Researcher: The target is a GNAT-family acetyltransferase from Verrucomicrobiota.

Target sequence: MCACSQSSILFETDRLVVRSITQDDVDSIYAVYSAPKAMRWVGDGQPIKYNDCIKWVEVTANNYASRGYGLSALQLSDTGEIIGFCGLVHPNGQHEPEIKYALLERYWGKGYASECVKGMIQYGHKQYGMDSIIATVAAENAASQKVLAKCDMRHRETITEDDNSSTLVFAWSPKTIETSAQCH

Starting minibinder: QIDFDDDLSDDEYDFLAFAAFRLVMGDFFDEVLRRVKEKMPGRDDDDIEKILLRLYRRYRRFVNHAVPR

Predicted complex (target, then binder):
Amino acid sequence: MCACSQSSILFETDRLVVRSITQDDVDSIYAVYSAPKAMRWVGDGQPIKYNDCIKWVEVTANNYASRGYGLSALQLSDTGEIIGFCGLVHPNGQHEPEIKYALLERYWGKGYASECVKGMIQYGHKQYGMDSIIATVAAENAASQKVLAKCDMRHRETITEDDNSSTLVFAWSPKTIETSAQCH
Amino acid sequence: QIDFDDDLSDDEYDFLAFAAFRLVMGDFFDEVLRRVKEKMPGRDDDDIEKILLRLYRRYRRFVNHAVPR
């Protein structure tokens, strides 16, 4: 593709093209992550700043250079519109990859979150041999917990945060589906 | 962002915010902290560490956002 030589496609789903991000994506990142409802699950933090999004793209480029993946843009296959972001990261050098995603509010409730998370898990497993992928989610965020469950992730542990809120850790592995069926 | 009460310049804040994003995205804490201390030799090391950890935890929660609702 011509003008997109700086980004690369990681994978596609039925409705999405998932590609690496560039500095051309900063406005879209800001739109997703500065929305008031996206801030609901952040404690006493300040809203993300536009300049933070510029730095985020720079750090993500380093991730792509060193490991081949990172925060990625979710584009509708039909229109090219960016609807959100999804990616695999390793906070503080964490060995287990951790999946992140966020969508613009107008795209919630349409199955896009499950679609991108399932795709990202399979991409990480098949392309990079990931045999364990985790996600973290606020205990109060029932919608996100349902997304993770639909992607065959299971609650593994609960972390009590400094502000006494609870963060649930969900985990995926290639054999989770087989073993969960055996319990009944 | 106003850094008046924290005594941080805008450039110092931006550098710390960048360091916090590096931690969220996969850099190791000890390596990031060492570089920050080298860049801010006039600052108290314990204060630098506390600010970096606060920013890291804040930004990790942003990046940990699942679909709200």

Modeller: However plausible, all structures and binding effects here are computed, not measured.

Researcher: The starting binder is our reference. What do L23F and R58H do? L23 shares a backbone hydrogen bond with target N92, and R58 grazes target D44.

Modeller: They are expected to reduce affinity. The candidate has no reliable pose, so contacts cannot explain why.

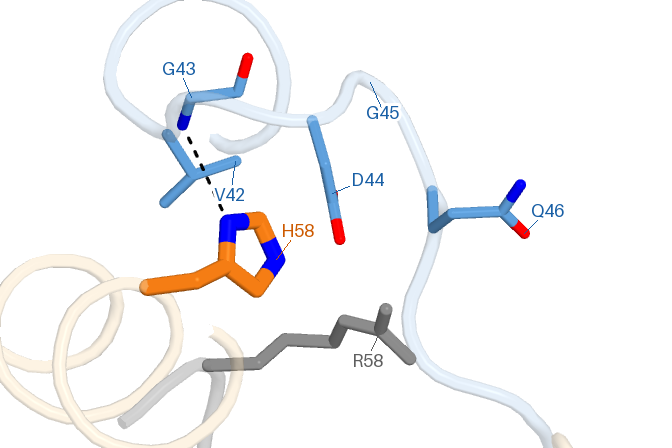
R58H near target V42, G43 and D44, with the old side chain gray, the new orange and target residues blue. Only one of the repeated predictions is pictured each time, with dashes for its possible hydrogen bonds; the description keeps to bonds found in a majority of the models.

Researcher: And A66P with V67L, in the binder's tail? A66 brushes target Y101, N141 and S144; V67 rests on target W108.

Modeller: Predicted affinity is about unchanged, so the reference stays. Both new residues only skim target W108 and A143.

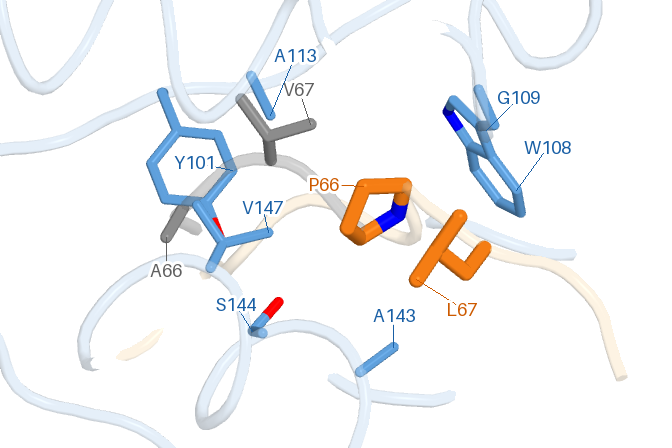
A66P and V67L near target W108, A143 and S144.

Researcher: What about Y56R and N64L? Y56, in helix 3, lies against target N92, and the tail's N64 against target K100.

Modeller: This candidate is predicted to bind worse. Its placement is uncertain, leaving the cause open.

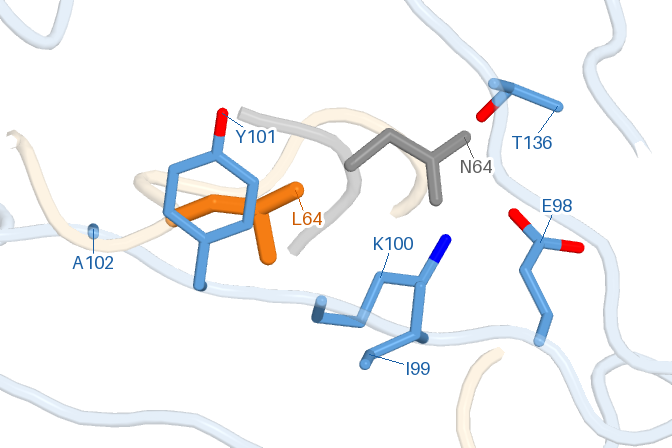
N64L, overlaid on the reference pose, near target K100 and Y101.

Researcher: Suppose L23I, in helix 1 beside target N92, accompanies V67L, beside target W108?

Modeller: That gives a large predicted gain and becomes the reference. I23 keeps the backbone bond and now also nestles against target N92, while L67 stays on W108. Binder Y13, F21 and R58 gain packing, though M25 leaves target W56. Branched isoleucine may fit better, since V67L changed little alongside A66P, but neither mutation is isolated.

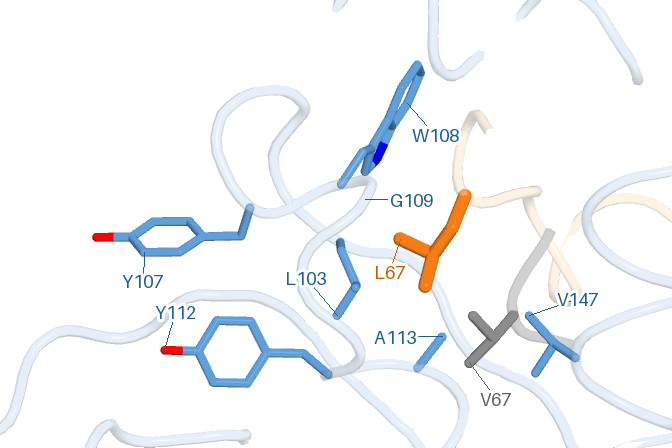
V67L near target L103, W108 and V147.

Researcher: From there, what of M25W and F62H? M25 touches target V59 and V89, its backbone bonding to N63. F62 contacts target Y33, A38, M39 and V42.

Modeller: Affinity is expected to fall sharply. W25 reaches target W56, L71, V89 and K100, but binder F21 loses target V59. H62 contacts only target W41 and V42. Tryptophan may crowd its neighbours, and polar histidine may suit the hydrophobic patch poorly.

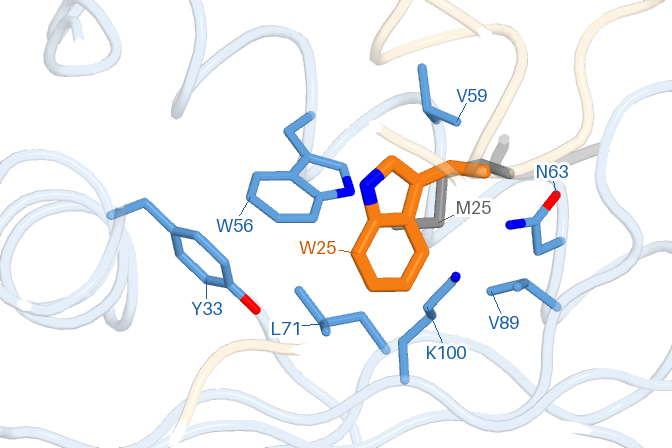
M25W among target W56, V59, L71 and V89.

Researcher: How about R57E with H65R? R57 forms salt bridges with target E161 and D162. H65 touches target A38 and W108 and hydrogen-bonds to W41.

Modeller: The predicted loss is large. E57 faces those same acids, probably repelling them. R65 bonds to target K37's backbone but gives up the W41 bond and W108 contact, so either could contribute.

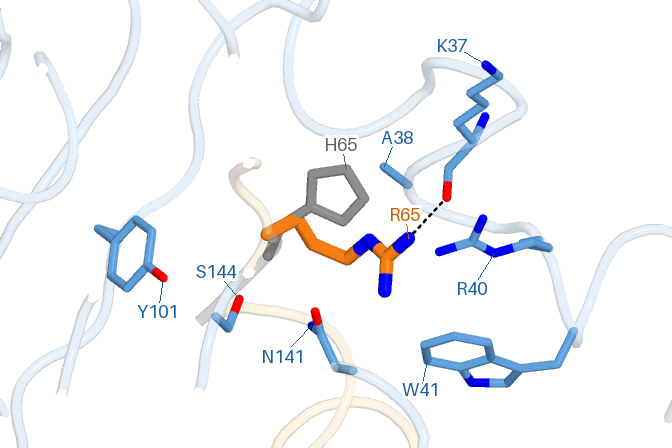
H65R near target K37, A38 and W41.

Researcher: Take I23F and R58M. I23 holds target N92, while R58 leans on target V42 and pairs with D163.

Modeller: The candidate is predicted to bind far worse, with no dependable pose to explain it. Both F23 candidates lose ground, hinting at limited room, but both also change position 58.

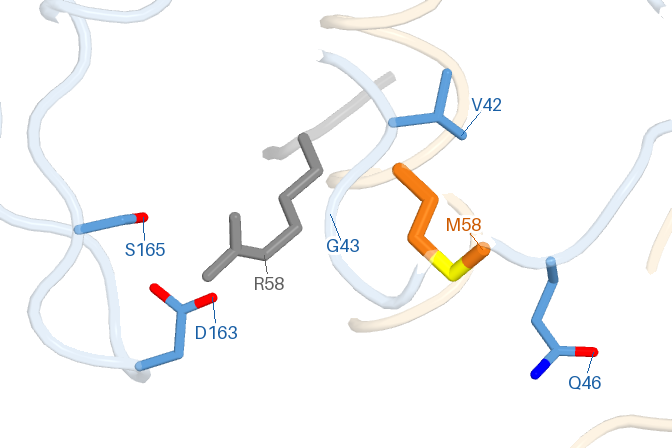
R58M near target V42 and D163.

Researcher: And R60W with N64L? R60 pairs with target E98 and hydrogen-bonds to Q94. N64 touches target Y101 and bonds to T136 and S144.

Modeller: They are expected to reduce affinity greatly. The binder shifts, W60 merely grazes target K100, and L64 finds no lasting partner. Hydrophobic side chains presumably cannot sustain this polar network.

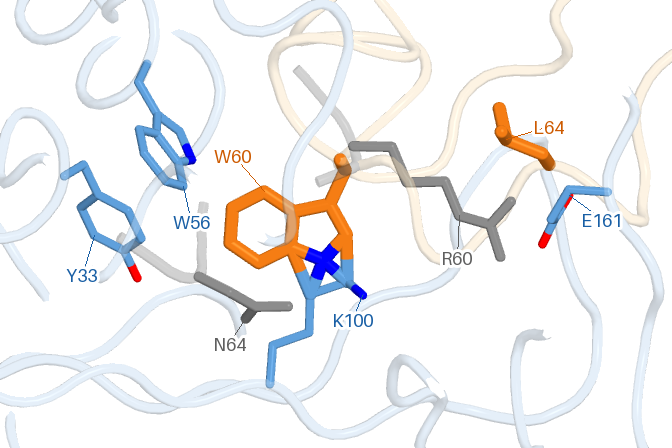
R60W and N64L with target Y33, W56, K100 and E161.

Researcher: What happens with A66S and R69F? A66 lightly touches target Y101 and W108, among others, and R69 brushes target K150.

Modeller: There is a predicted loss. S66 hydrogen-bonds to target Y101 and meets W108, while F69 makes backbone bonds with target K110 and G111. These added contacts do not explain the result.

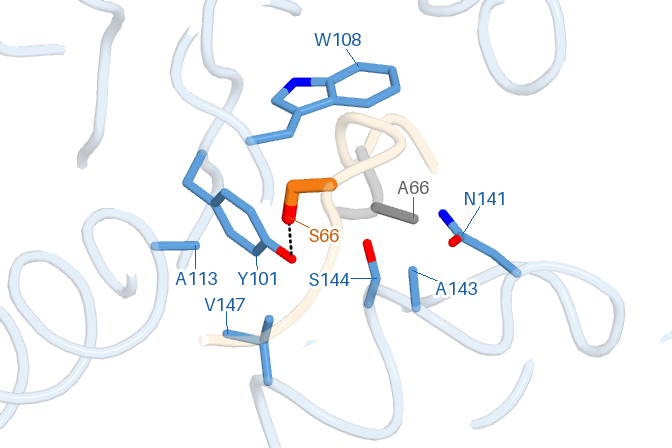
A66S near target Y101 and W108.

Researcher: Consider F21Q and G26A. F21 sits against target W56 and V59; G26, just past helix 1, skims the target's H90–G93 loop.

Modeller: Predicted binding is much worse, and no pose is trustworthy. Lost aromatic packing or lost glycine flexibility could be responsible, but both are conjecture.

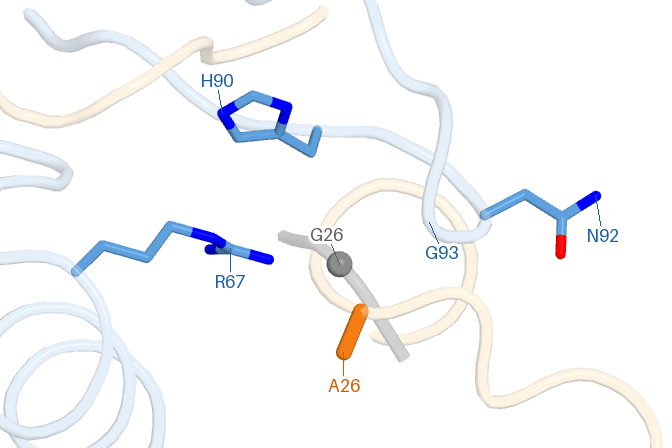
G26A, overlaid on the reference pose, near target H90, N92 and G93.

Researcher: What of R61Y and N64K? R61 pairs with target E161 and hydrogen-bonds to S165 and T167. N64 bonds to target T136 and S144.

Modeller: A large loss is predicted. Y61 only brushes target V42, and K64 touches target T136 without bonding. The missing polar links are the likely cause.

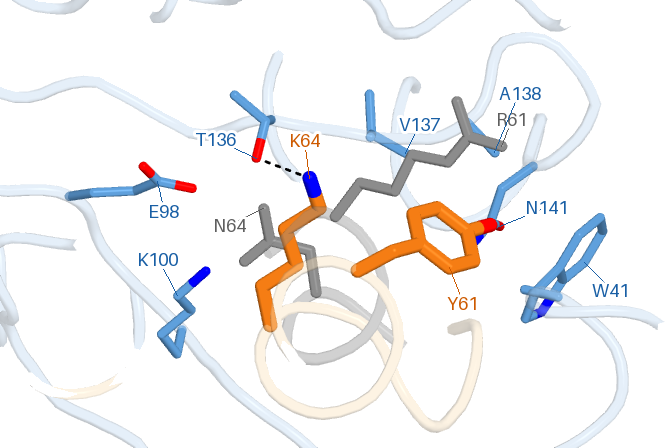
R61Y and N64K near target T136, V137 and A138.

Researcher: And D14E with N64D? D14 forms a salt bridge with target K49; N64 lies on target Y101 and bonds to T136's backbone.

Modeller: The pair is expected to reduce affinity. E14 keeps the bridge, but D64 scarcely reaches target Y101 and N141. Aspartate lacks asparagine's side-chain hydrogen-bond donor, which may matter here.

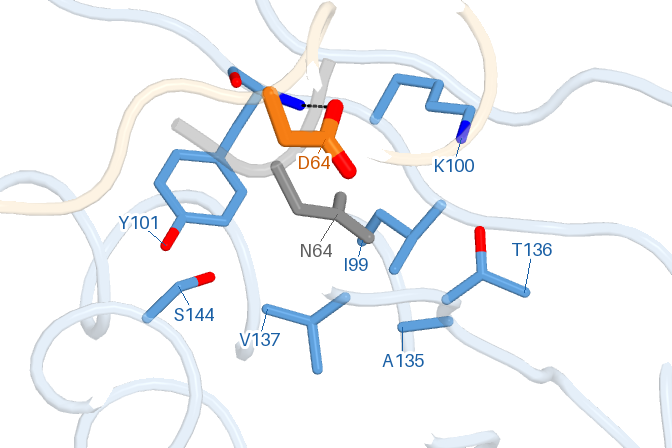
N64D near target Y101, T136 and S144.

Researcher: How do Y13E and V63K fare? Y13 contacts target Q46, and V63 contacts target K100 and Y101.

Modeller: They bring a steep predicted loss. E13 has no stable contact, and K63 moves against target Y33 and W56. Losing the ring's packing and placing a charge among aromatics may both cost.

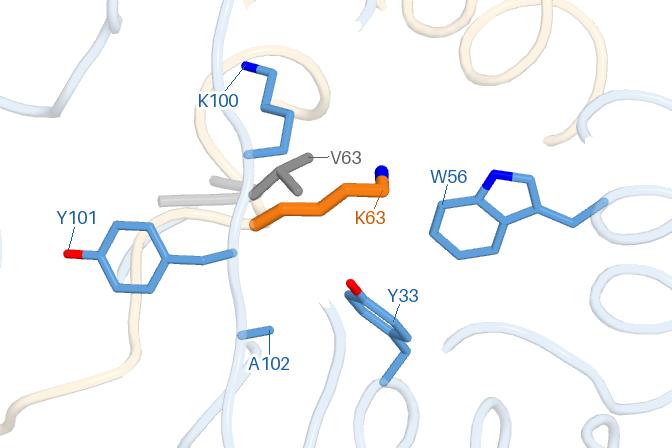
V63K among target Y33, W56, K100 and Y101.

Researcher: What about V24M and Y56E? V24 grazes target V89–P91 and K100, and Y56 rests on target P91.

Modeller: This candidate is predicted to bind far worse. M24 meets target K100, but E56 hardly touches target P91, which binder R60 also leaves. Uncovering that proline may be costly, though M24 could contribute.

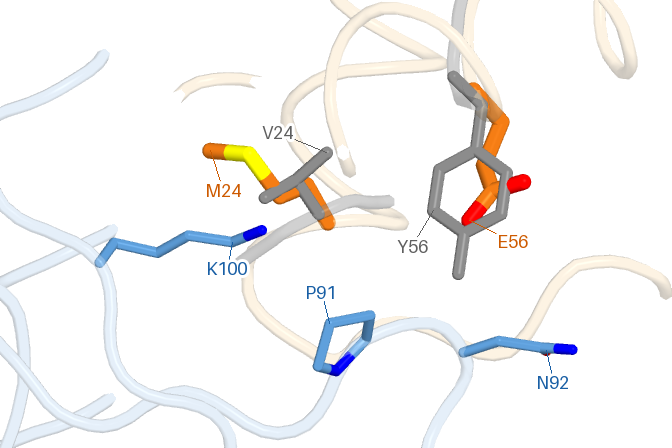
V24M and Y56E near target P91, N92 and K100.

Researcher: Suppose we take A17R and R58F? A17, in helix 1, has no steady partner; R58 touches target V42 and pairs with D163.

Modeller: They are expected to enhance affinity, and this becomes the reference. R17 forms a salt bridge with target D52, despite the like charge of K49 nearby. F58 covers target M39 and V42, while binder R57 picks up target D163. The new charge pairing, the hydrophobic packing or both may help.

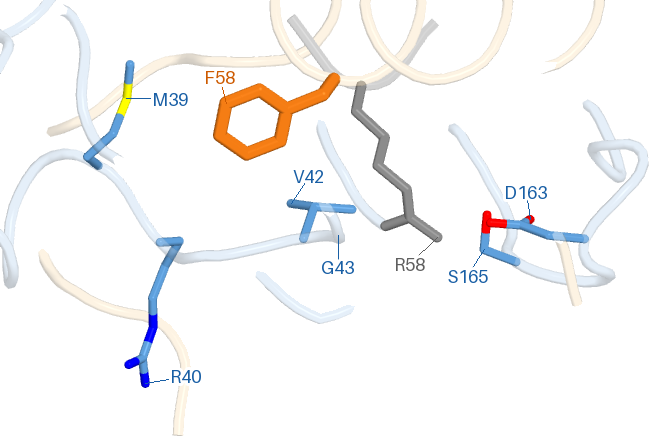
R58F near target M39, V42 and D163.

Researcher: And F4N with R60W? F4 lies on target G43 and D44; R60 engages target P91, Q94 and E98.

Modeller: Predicted affinity drops greatly. The pose moves, binder N4 disengages, and W60 touches target P91 and T136 without arginine's polar bonds. Both W60 candidates shift, suggesting that R60 anchors the binder, though neither isolates it.

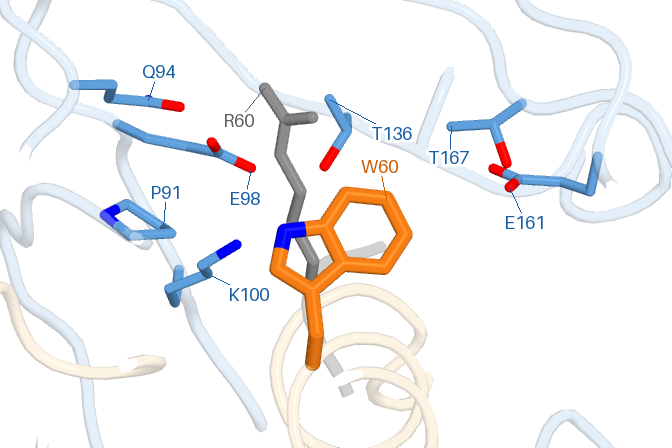
R60W near target P91, Q94, E98 and T136.

Researcher: What do F18M and F28G do? F18 contacts target K55 and V59, and F28 contacts target N92 and G93.

Modeller: Expected binding holds about level, so the reference stays. M18 settles against target D52, K55 and W56, while G28 only brushes target N92. Either these rings are dispensable or the effects offset.

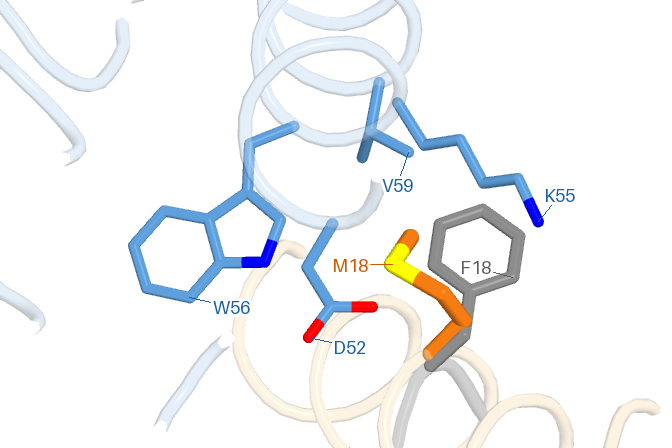
F18M near target D52, K55, W56 and V59.

Researcher: Which design comes out best overall?

Modeller: The one carrying A17R, L23I, R58F and V67L. It has a confidently modelled interface and is predicted to bind far better than the start.

Final sequence: QIDFDDDLSDDEYDFLRFAAFRIVMGDFFDEVLRRVKEKMPGRDDDDIEKILLRLYRFYRRFVNHALPR

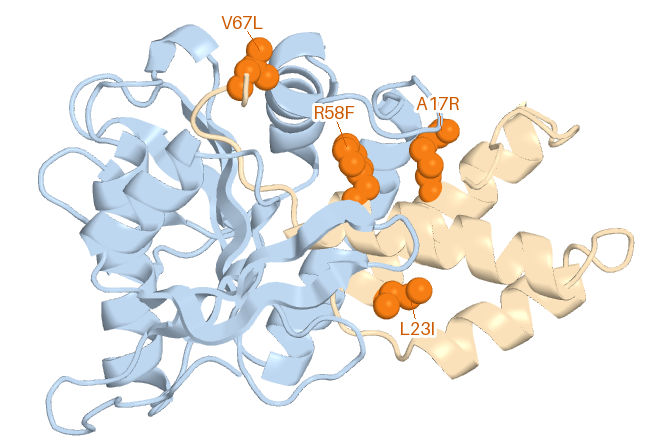
The final complex, with the target pale blue, the binder pale orange and side chains differing from the start as orange spheres.

Researcher: What does this target want from a binder?

Modeller: The mutations come in pairs, so individual preferences are inferred. The predictions favor hydrophobic packing: binder F21 on target W56 and V59, M25 on V59 and V89, I23 against N92, Y56 on P91, and F58 and F62 around M39. They also favor arginines facing target acids, with binder R17 at D52, R57 at E161–D163 and R60 at E98. Binder R61 supplies hydrogen bonds to target S165 and T167. Asparagine is favored at binder position 64, whose backbone bonds to target Y101 and L103 in the final model, and L67 rests on target W108.

The predictions disfavor candidates with bulky aromatics at binder positions 23, 25, 60 or 61, acids at 56, 57 or 64, or polar replacements for F21, F62 or V63.